Researcher: The binder covers a stretch of strands and flanking loops on a cupin domain-containing protein from Actinomycetes, a surface rich in proline, alanine and valine, with some charged residues among them. The binder is a helical miniprotein of 64 residues.

The target sequence is: MNIEPTISTVKNPPEQFAGDVWVDPIAAPHEADQRMTAALVRFAPGARTAWHSHARGQYLRVTAGVARFGDRDGTIIEVHPGQTLYTPPGQDHWHAAAPGCFMEHIALLESADDPADTTTWKEHITDDEYEGRRP

The starting binder is: MRKVSETELYRAYQLFLFEGSPAAEERFVSAFEIYASLPENRDSPLVRSYRKQYEKAKKRVEAR

A model of the two together, with the target as the first chain:
């Protein structure tokens, strides 16, 4: 058994995120047949992801602040520290800090058989989508 | 001469899984090749574990 290495915080690329988002890697596969990966993701107020999906789904454990998660049906779910959101395989969704709030969550997911298929990124969300405003 | 530690290879793979971007894939491929090029690392558990993923990633990087 070993202590996982401490890995430097990484700022996420703007193609996938709006606002300031930082990633602290927690765990990845050590063995060929392992799939688990985890990271702590930190969002500045108003920061948000683009639309995306995960080939094997994802669990999102909120650890601080106030989270918003949205889907293509226009549903927005507010999630608080100690709560966990599940997104099924292939479901397009976005993550965000609620307006005026920071947010931190752990992301838990499994790698796809081809690592490149693990996450599928799509377009940025609009302000109306983030705010839950109807056209 | 650039060297890559086991931790740096592990991190490059974690970021590739999380980001899924062509840039993260290229960084993973580069990190794997540099790490595995050293004789003491060639047969390491991490090189064995990541070899299939590296081969798939390398093919995509070369096709670009």
């Amino acid at each position: 058994m070993n202590i996982e290495p401490t890995i430097s915080t990484v700022k996420n690329p703007p193609e996938q995120f709006a606002g300031d988002v930082w990633v602290d890697p927690i765990a990845a596969p050590h063995e060929a047949d392992q799939r688990m990966t985890a990271a702590l993701v930190r969002f500045a107020p108003g920061a948000r992801t683009a639309w995306h999906s995960h080939a094997r789904g994802q669990y999102l454990r909120v650890t601080a602040g106030v989270a918003r998660f949205g889907d293509r049906d226009g549903t927005i779910i507010e999630v608080h520290p100690g709560q966990t959101l599940y997104t099924p395989p292939g479901q397009d969704h976005w993550h965000a800090a609620a307006p005026g709030c920071f947010m931190e969550h752990i992301a838990l997911l499994e790698s796809a058989d081809d690592p490149a298929d693990t996450t599928t990124w799509k377009e940025h969300i609009t302000d109306d989508e983030y705010e839950g405003r109807r056209p | 001469m650039r060297k890559v530690s086991e931790t740096e290879l592990y991190r490059a793979y974690q970021l590739f899984l999380f980001e899924g971007s062509p840039a993260a894939e290229e960084r993973f491929v580069s990190a794997f090749e540099i790490y595995a090029s050293l004789p003491e690392n060639r047969d390491s558990p991490l090189v064995r574990s990541y070899r299939k993923q590296y081969e798939k990633a390398k093919k995509r990087v070369e096709a670009r």

How do they meet?

Modeller: Binder helix 1 lies across the target's strands and N-terminal segment, while helix 3 meets the loops around target H30 and D114. All structures here are computer models, and each effect on binding is predicted by assessing those models rather than measured.

Researcher: The first trial changes Q to L at position 53, in binder helix 3. What happens?

Modeller: It is predicted to bind worse. Q53 rests against target P115, and with leucine the binder cannot be placed reliably. The site may prefer a polar group, though there are no new contacts to confirm that.

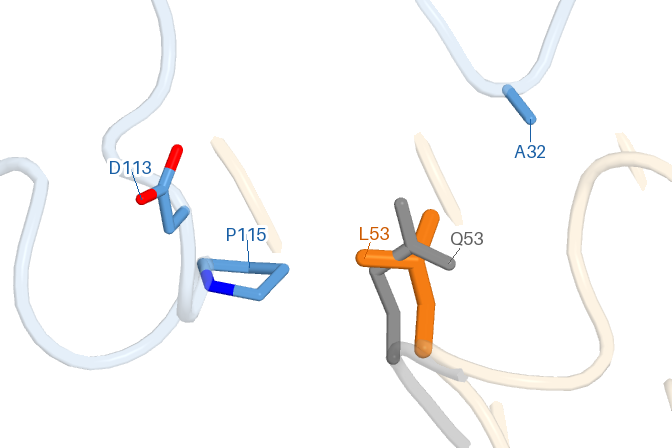
Q to L at position 53 near target A32, D113 and P115, with the old side chain gray, the new one orange and target residues blue. Only one of the repeated predictions is pictured each time, with dashes for its possible hydrogen bonds; the text follows the consensus of the predictions, so the two can differ.

Researcher: What about R to H at position 11, Y to S at 13 and L to E at 15, all in helix 1?

Modeller: The predicted effect is strongly negative. Originally R11 touches target I7, Y13 meets target P29 and P115, and L15 covers target V10. No dependable complex emerges for the variant. Losing a ring and putting a charge beside valine could both hurt, but their effects cannot be separated.

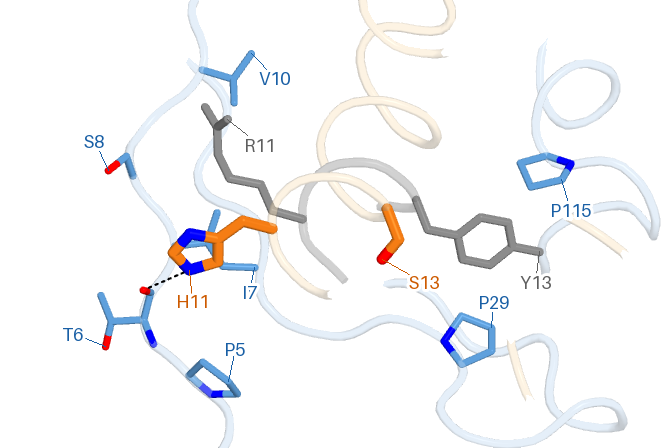
R to H at position 11 and Y to S at 13, with target I7, P29 and P115.

Researcher: And F to A at position 16, L to Q at 17 and S to R at 49?

Modeller: Together they are predicted to destabilize the complex. F16 lies on target P115 and A116, L17 nestles among target P29, T37, S111 and P115, and S49 hydrogen-bonds to the target's H30 backbone. The variant's placement is uncertain, so lost nonpolar packing is only a plausible cause.

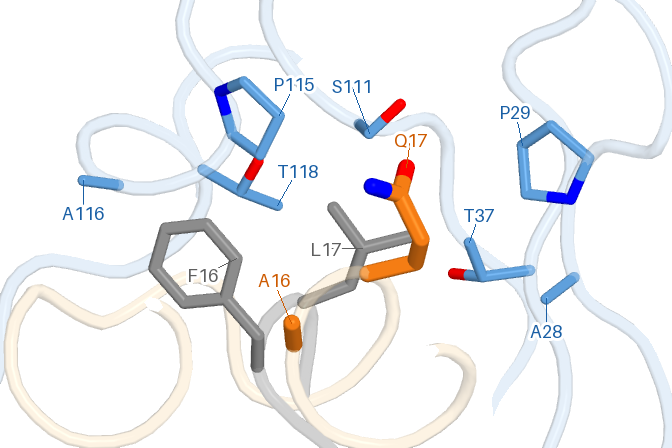
L to Q at position 17 and F to A at 16, with target P29, T37, P115 and A116.

Researcher: What does K to E at position 56, in helix 3, do?

Modeller: It is predicted to be damaging. K56 hydrogen-bonds to the backbone of target D113 and leans on D114. Glutamate's contacts are unresolved, but it cannot donate that bond and would probably be repelled by those aspartates.

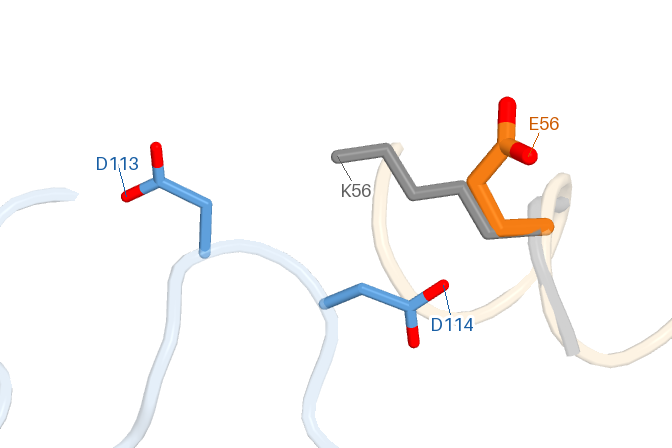
K to E at position 56, with target D113 and D114.

Researcher: How does F to V at position 16 fare?

Modeller: This variant is predicted to bind worse, and has no trustworthy pose. Valine may be too short to replace the ring against target P115 and A116, and its branched shape suits helices less well.

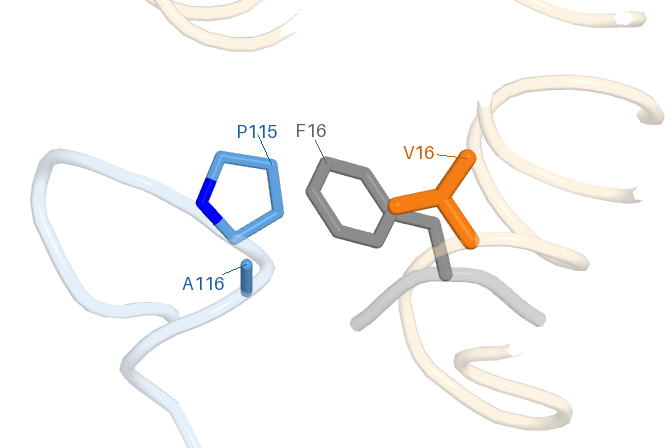
F to V at position 16, with target P115 and A116.

Researcher: What about Y to W at position 50, in helix 3?

Modeller: The predicted effect is negative. Y50 hydrogen-bonds to the backbone of target P29. Where tryptophan would sit is unclear, but its larger ring probably cannot put a donor where the hydroxyl is.

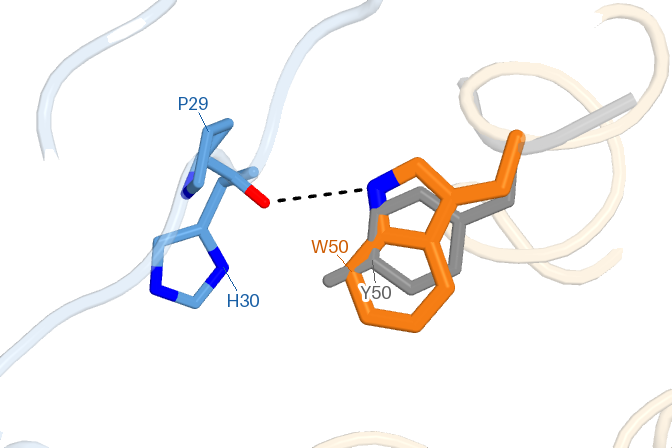
Y to W at position 50, with target P29 and H30.

Researcher: And L to Y at position 17, in helix 1?

Modeller: That is predicted to destabilize the complex severely. Leucine fits between target P29, T37, S111 and P115, whereas tyrosine gives no convincing arrangement. The hollow is presumably too tight for a long, rigid ring.

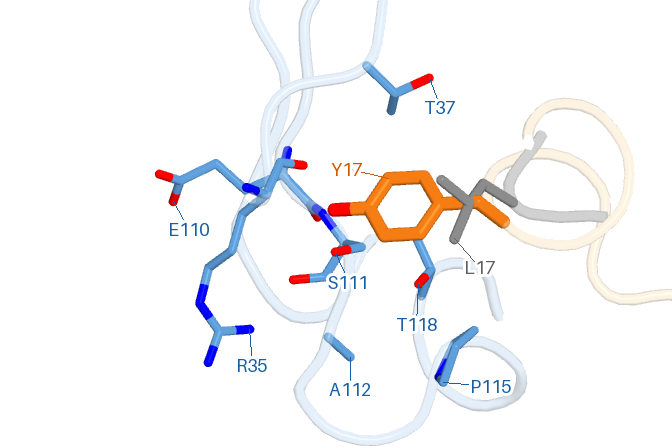
L to Y at position 17, laid onto the earlier design's pose, with target T37, S111 and P115.

Researcher: Still on the starting design, what comes of Q to F at position 14, in helix 1?

Modeller: It is predicted to bind better, and becomes the best design so far. Glutamine touches target P25, A27 and A28. Phenylalanine keeps P25 and A28 and reaches target V23, T37 and A39, so a broad nonpolar ring seems to suit these small strand residues. Elsewhere, binder F18 gains target A107 and binder R11 bonds to target S8, while the bond to the target's D113 backbone passes from binder K56 to Q53.

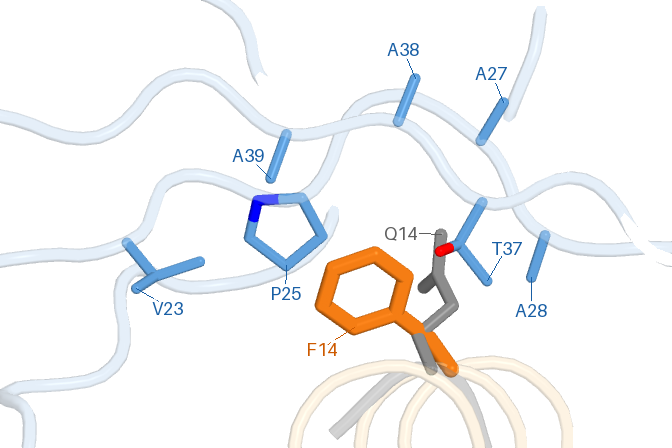
Q to F at position 14, with target V23, P25, A28, T37 and A39.

Researcher: With F14 carried forward, what does Y to Q at position 10 do?

Modeller: The mutation is predicted to be damaging. Y10, in helix 1, packs against target P5, I7, A28 and H30, and hydrogen-bonds to target E4, H30 and the A28 backbone. Glutamine only grazes P5, I7 and H30. Apparently a polar tip without the ring cannot hold this network.

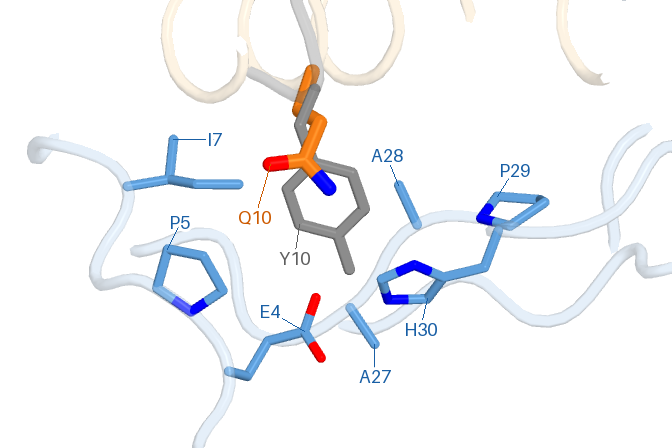
Y to Q at position 10, with target E4, P5, I7, A28 and H30.

Researcher: What about Y to I at position 10, G to V at 20 and S to L at 49?

Modeller: That design is predicted to bind far worse, with no reliable placement. The new side chains cannot make Y10's hydrogen bonds or S49's bond to the target's H30 backbone. Binder G20 has no lasting target contact, though valine might strain its loop. No single mutation can be blamed.

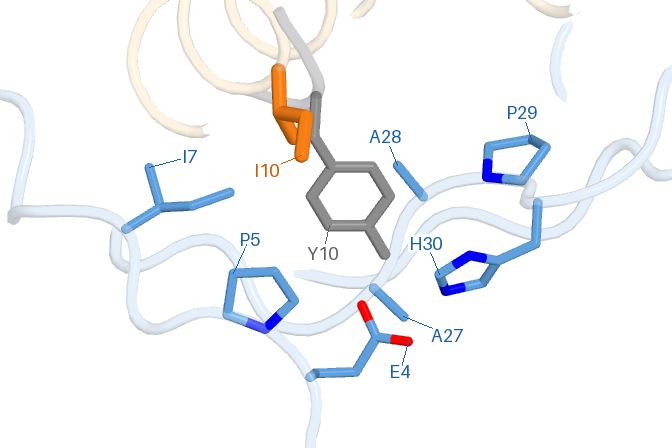
Y to I at position 10, with target E4, P5, A28 and H30.

Researcher: And Q to D at position 53?

Modeller: It is predicted to stabilize the complex, and joins F14 in the best design so far. Aspartate gives up glutamine's bond to the target's D113 backbone, stays against target P115 and forms a salt bridge with target R35. That charge pairing, which leucine cannot offer, probably explains the gain. Binder L17 also regains a contact with target S111 that lapses when F14 arrives.

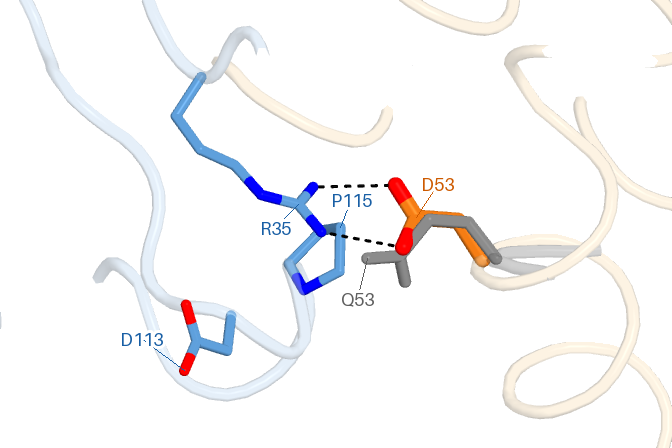
Q to D at position 53, with target R35, D113 and P115.

Researcher: On that design, how does R to Q at position 11 fare?

Modeller: It is predicted to be tolerated, with essentially no change, so R11 stays. Glutamine still lies against target I7 but loses the hydrogen bond to target S8, which suggests that bond contributes little.

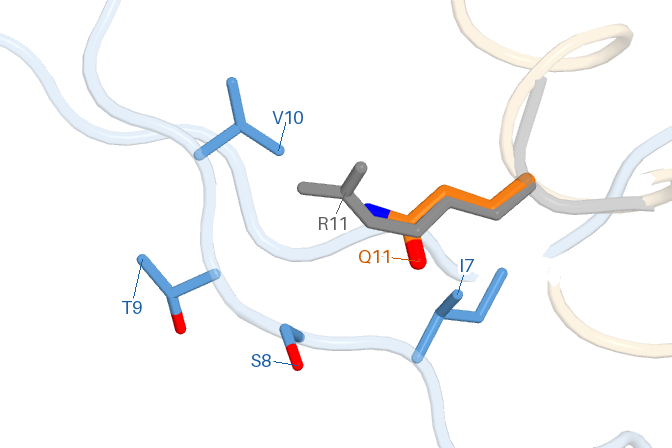
R to Q at position 11, with target I7 and S8.

Researcher: What about Y to Q at position 10 again, now alongside D53?

Modeller: The predicted effect is strongly negative. Tyrosine's hydrogen bonds vanish, and glutamine merely brushes target P5 and I7. Binder Y50 also loses its bond to the target's P29 backbone, and K56 comes off target D114, so Y10 may help seat helix 3 as well.

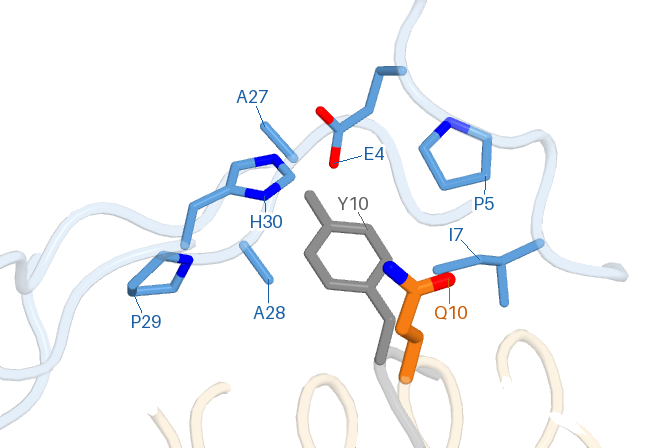
Y to Q at position 10, with target P5, I7, P29 and H30.

Researcher: And D to E at position 53?

Modeller: It is predicted to bind worse. The salt bridge to target R35 survives, but the longer side chain leaves target P115 and approaches the negative target D33. Binder E25 also ends up near target D114. Reach seems to matter here as well as charge.

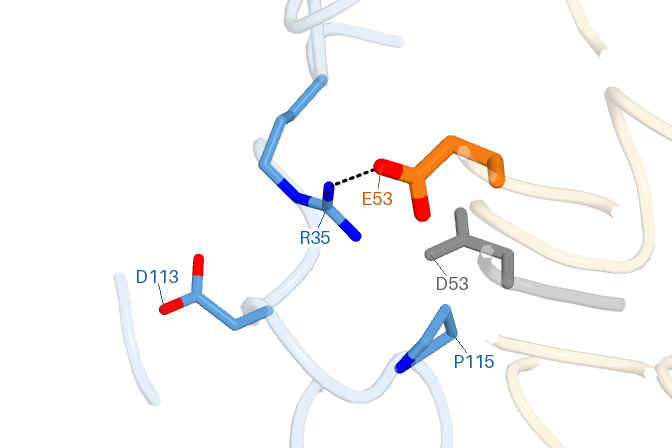
D to E at position 53, with target R35, D113 and P115.

Researcher: What follows from R to I at position 11, L to Y at 46 and S to E at 49?

Modeller: The combination is predicted to be very damaging. I11 packs against target I7 and V10 without the bond to S8. In helix 3, Y46 loses leucine's faint contact with target H30, and E49 only skims that histidine, giving up serine's bond to its backbone. Binder Y10 also loses its bonds to target E4 and A28. That disturbance may be the main cost, but its source is not isolated.

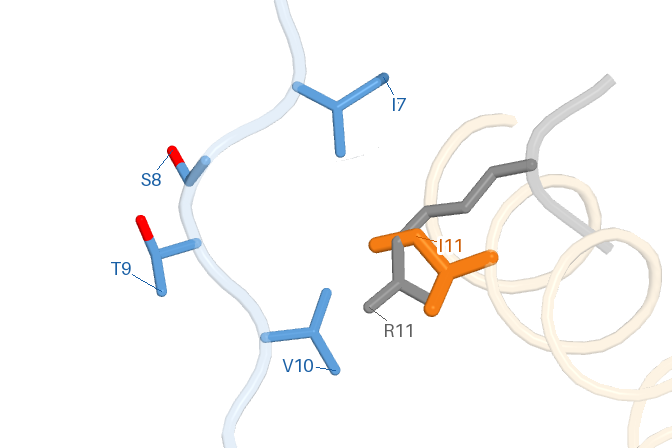
R to I at position 11, with target I7, S8 and V10.

Researcher: How about R to F at position 11, L to R at 17 and D to N at 53?

Modeller: These are predicted to destabilize the complex greatly. F11 spreads over target I7, V10 and P25, and R17 hydrogen-bonds to target S111 and the Q34 backbone. However, leucine's packing on target T37 and P115 is gone, and neutral N53 has no salt bridge to target R35. The binder shifts, and its Y10 comes away from target A28 and H30. The new contacts apparently cannot repay those losses.

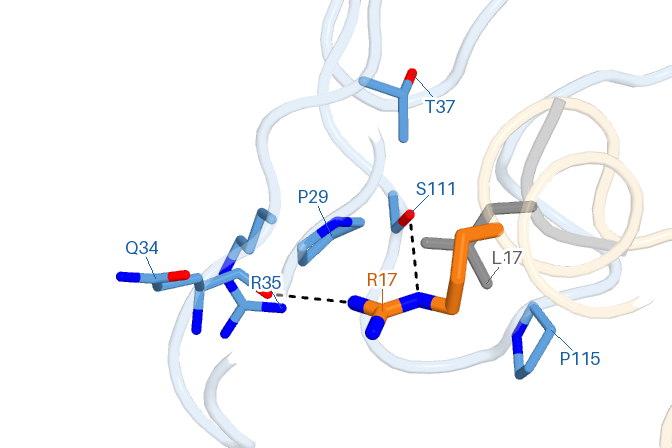
L to R at position 17, with target P29, Q34, T37, S111 and P115.

Researcher: And R to K at position 11, F to W at 16 and S to A at 49?

Modeller: This set is predicted to be advantageous, and all three enter the best design so far. K11 keeps arginine's contacts with target I7 and S8, and W16 rests on target P115 as phenylalanine does. A49 stays against target E31 but drops the bond to the H30 backbone. The contacts do not explain the gain. A larger ring or alanine's preference for helices might contribute, but neither is tested alone.

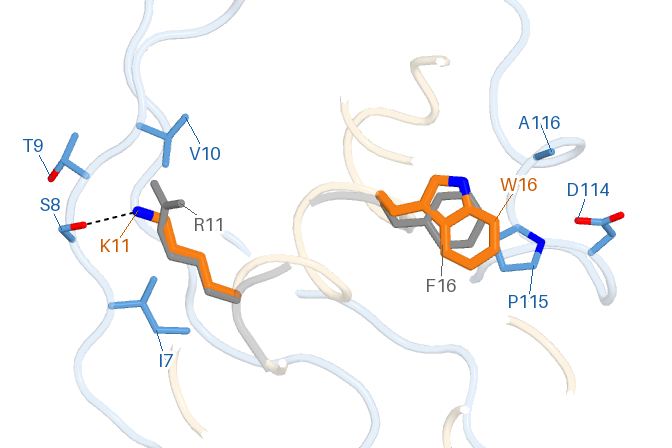
R to K at position 11 and F to W at 16, with target I7, S8 and P115.

Researcher: From there, what does L to S at position 17 do?

Modeller: It is predicted to bind worse. Serine loses target P29 and makes only glancing contact with target T37, S111, P115 and T118. It probably underfills the hollow that tyrosine seems to crowd.

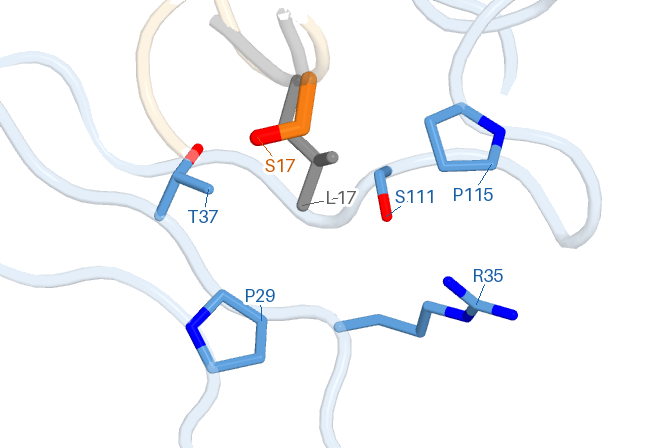
L to S at position 17, with target P29, T37, S111 and P115.

Researcher: What about L to V at position 17, F to M at 18 and Y to M at 50?

Modeller: The predicted effect is negative. V17 keeps target T37 and S111 but misses the prolines. M18 touches target T37 and L109 instead of the V23, A39, V41 and A107 patch under phenylalanine, and M50 loses the bond to the target's P29 backbone. Any of these could matter, and nonpolar character alone appears insufficient.

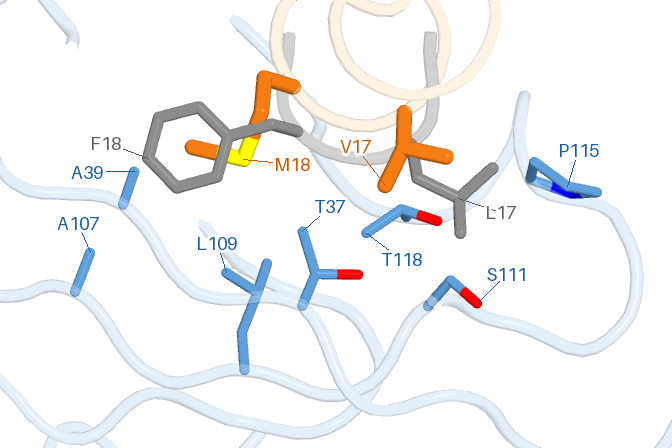
L to V at position 17 and F to M at 18, with target T37, A39, A107, L109 and S111.

Researcher: Which design is best overall?

Modeller: The one with Q to F at position 14, Q to D at 53, and the joint changes of R to K at 11, F to W at 16 and S to A at 49. It is predicted to bind far better than the start, and its interface is modelled with confidence.

Its sequence is: MRKVSETELYKAYFLWLFEGSPAAEERFVSAFEIYASLPENRDSPLVRAYRKDYEKAKKRVEAR

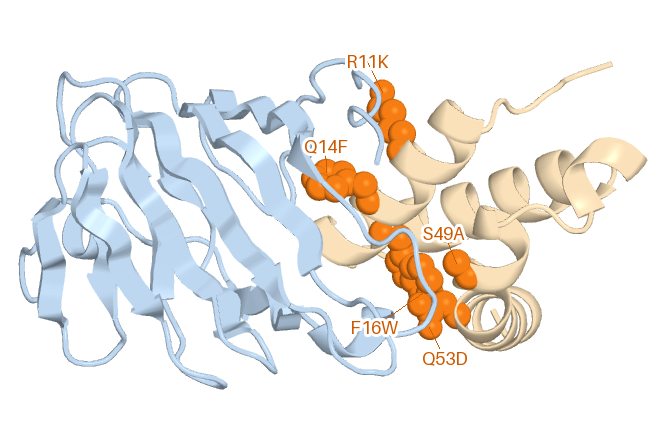
The whole final complex, with the target pale blue, the binder pale orange and side chains that differ from the start as orange spheres.

Researcher: So what does this target want from a binder?

Modeller: The predictions favor a largely aromatic, nonpolar face on helix 1. Binder Y10 combines packing with hydrogen bonds to target E4 and the A28 backbone, F14 and F18 cover the small strand residues, and L17 fills the hollow between target P29 and P115. A large ring at binder position 16 suits target P115, while position 11 accepts some variety.

On helix 3, they favor well-placed polar groups: Y50 for the target's P29 backbone, a short acid at 53 for target R35, and the basic K56 and R60 toward target D113 and D114, although K56 also lies near the like charge of target R35.

The predictions argue against replacing binder Y10 or Y50, shrinking position 16, making position 17 much larger, smaller or more polar, putting leucine or a longer acid at 53, and placing a negative charge at 56.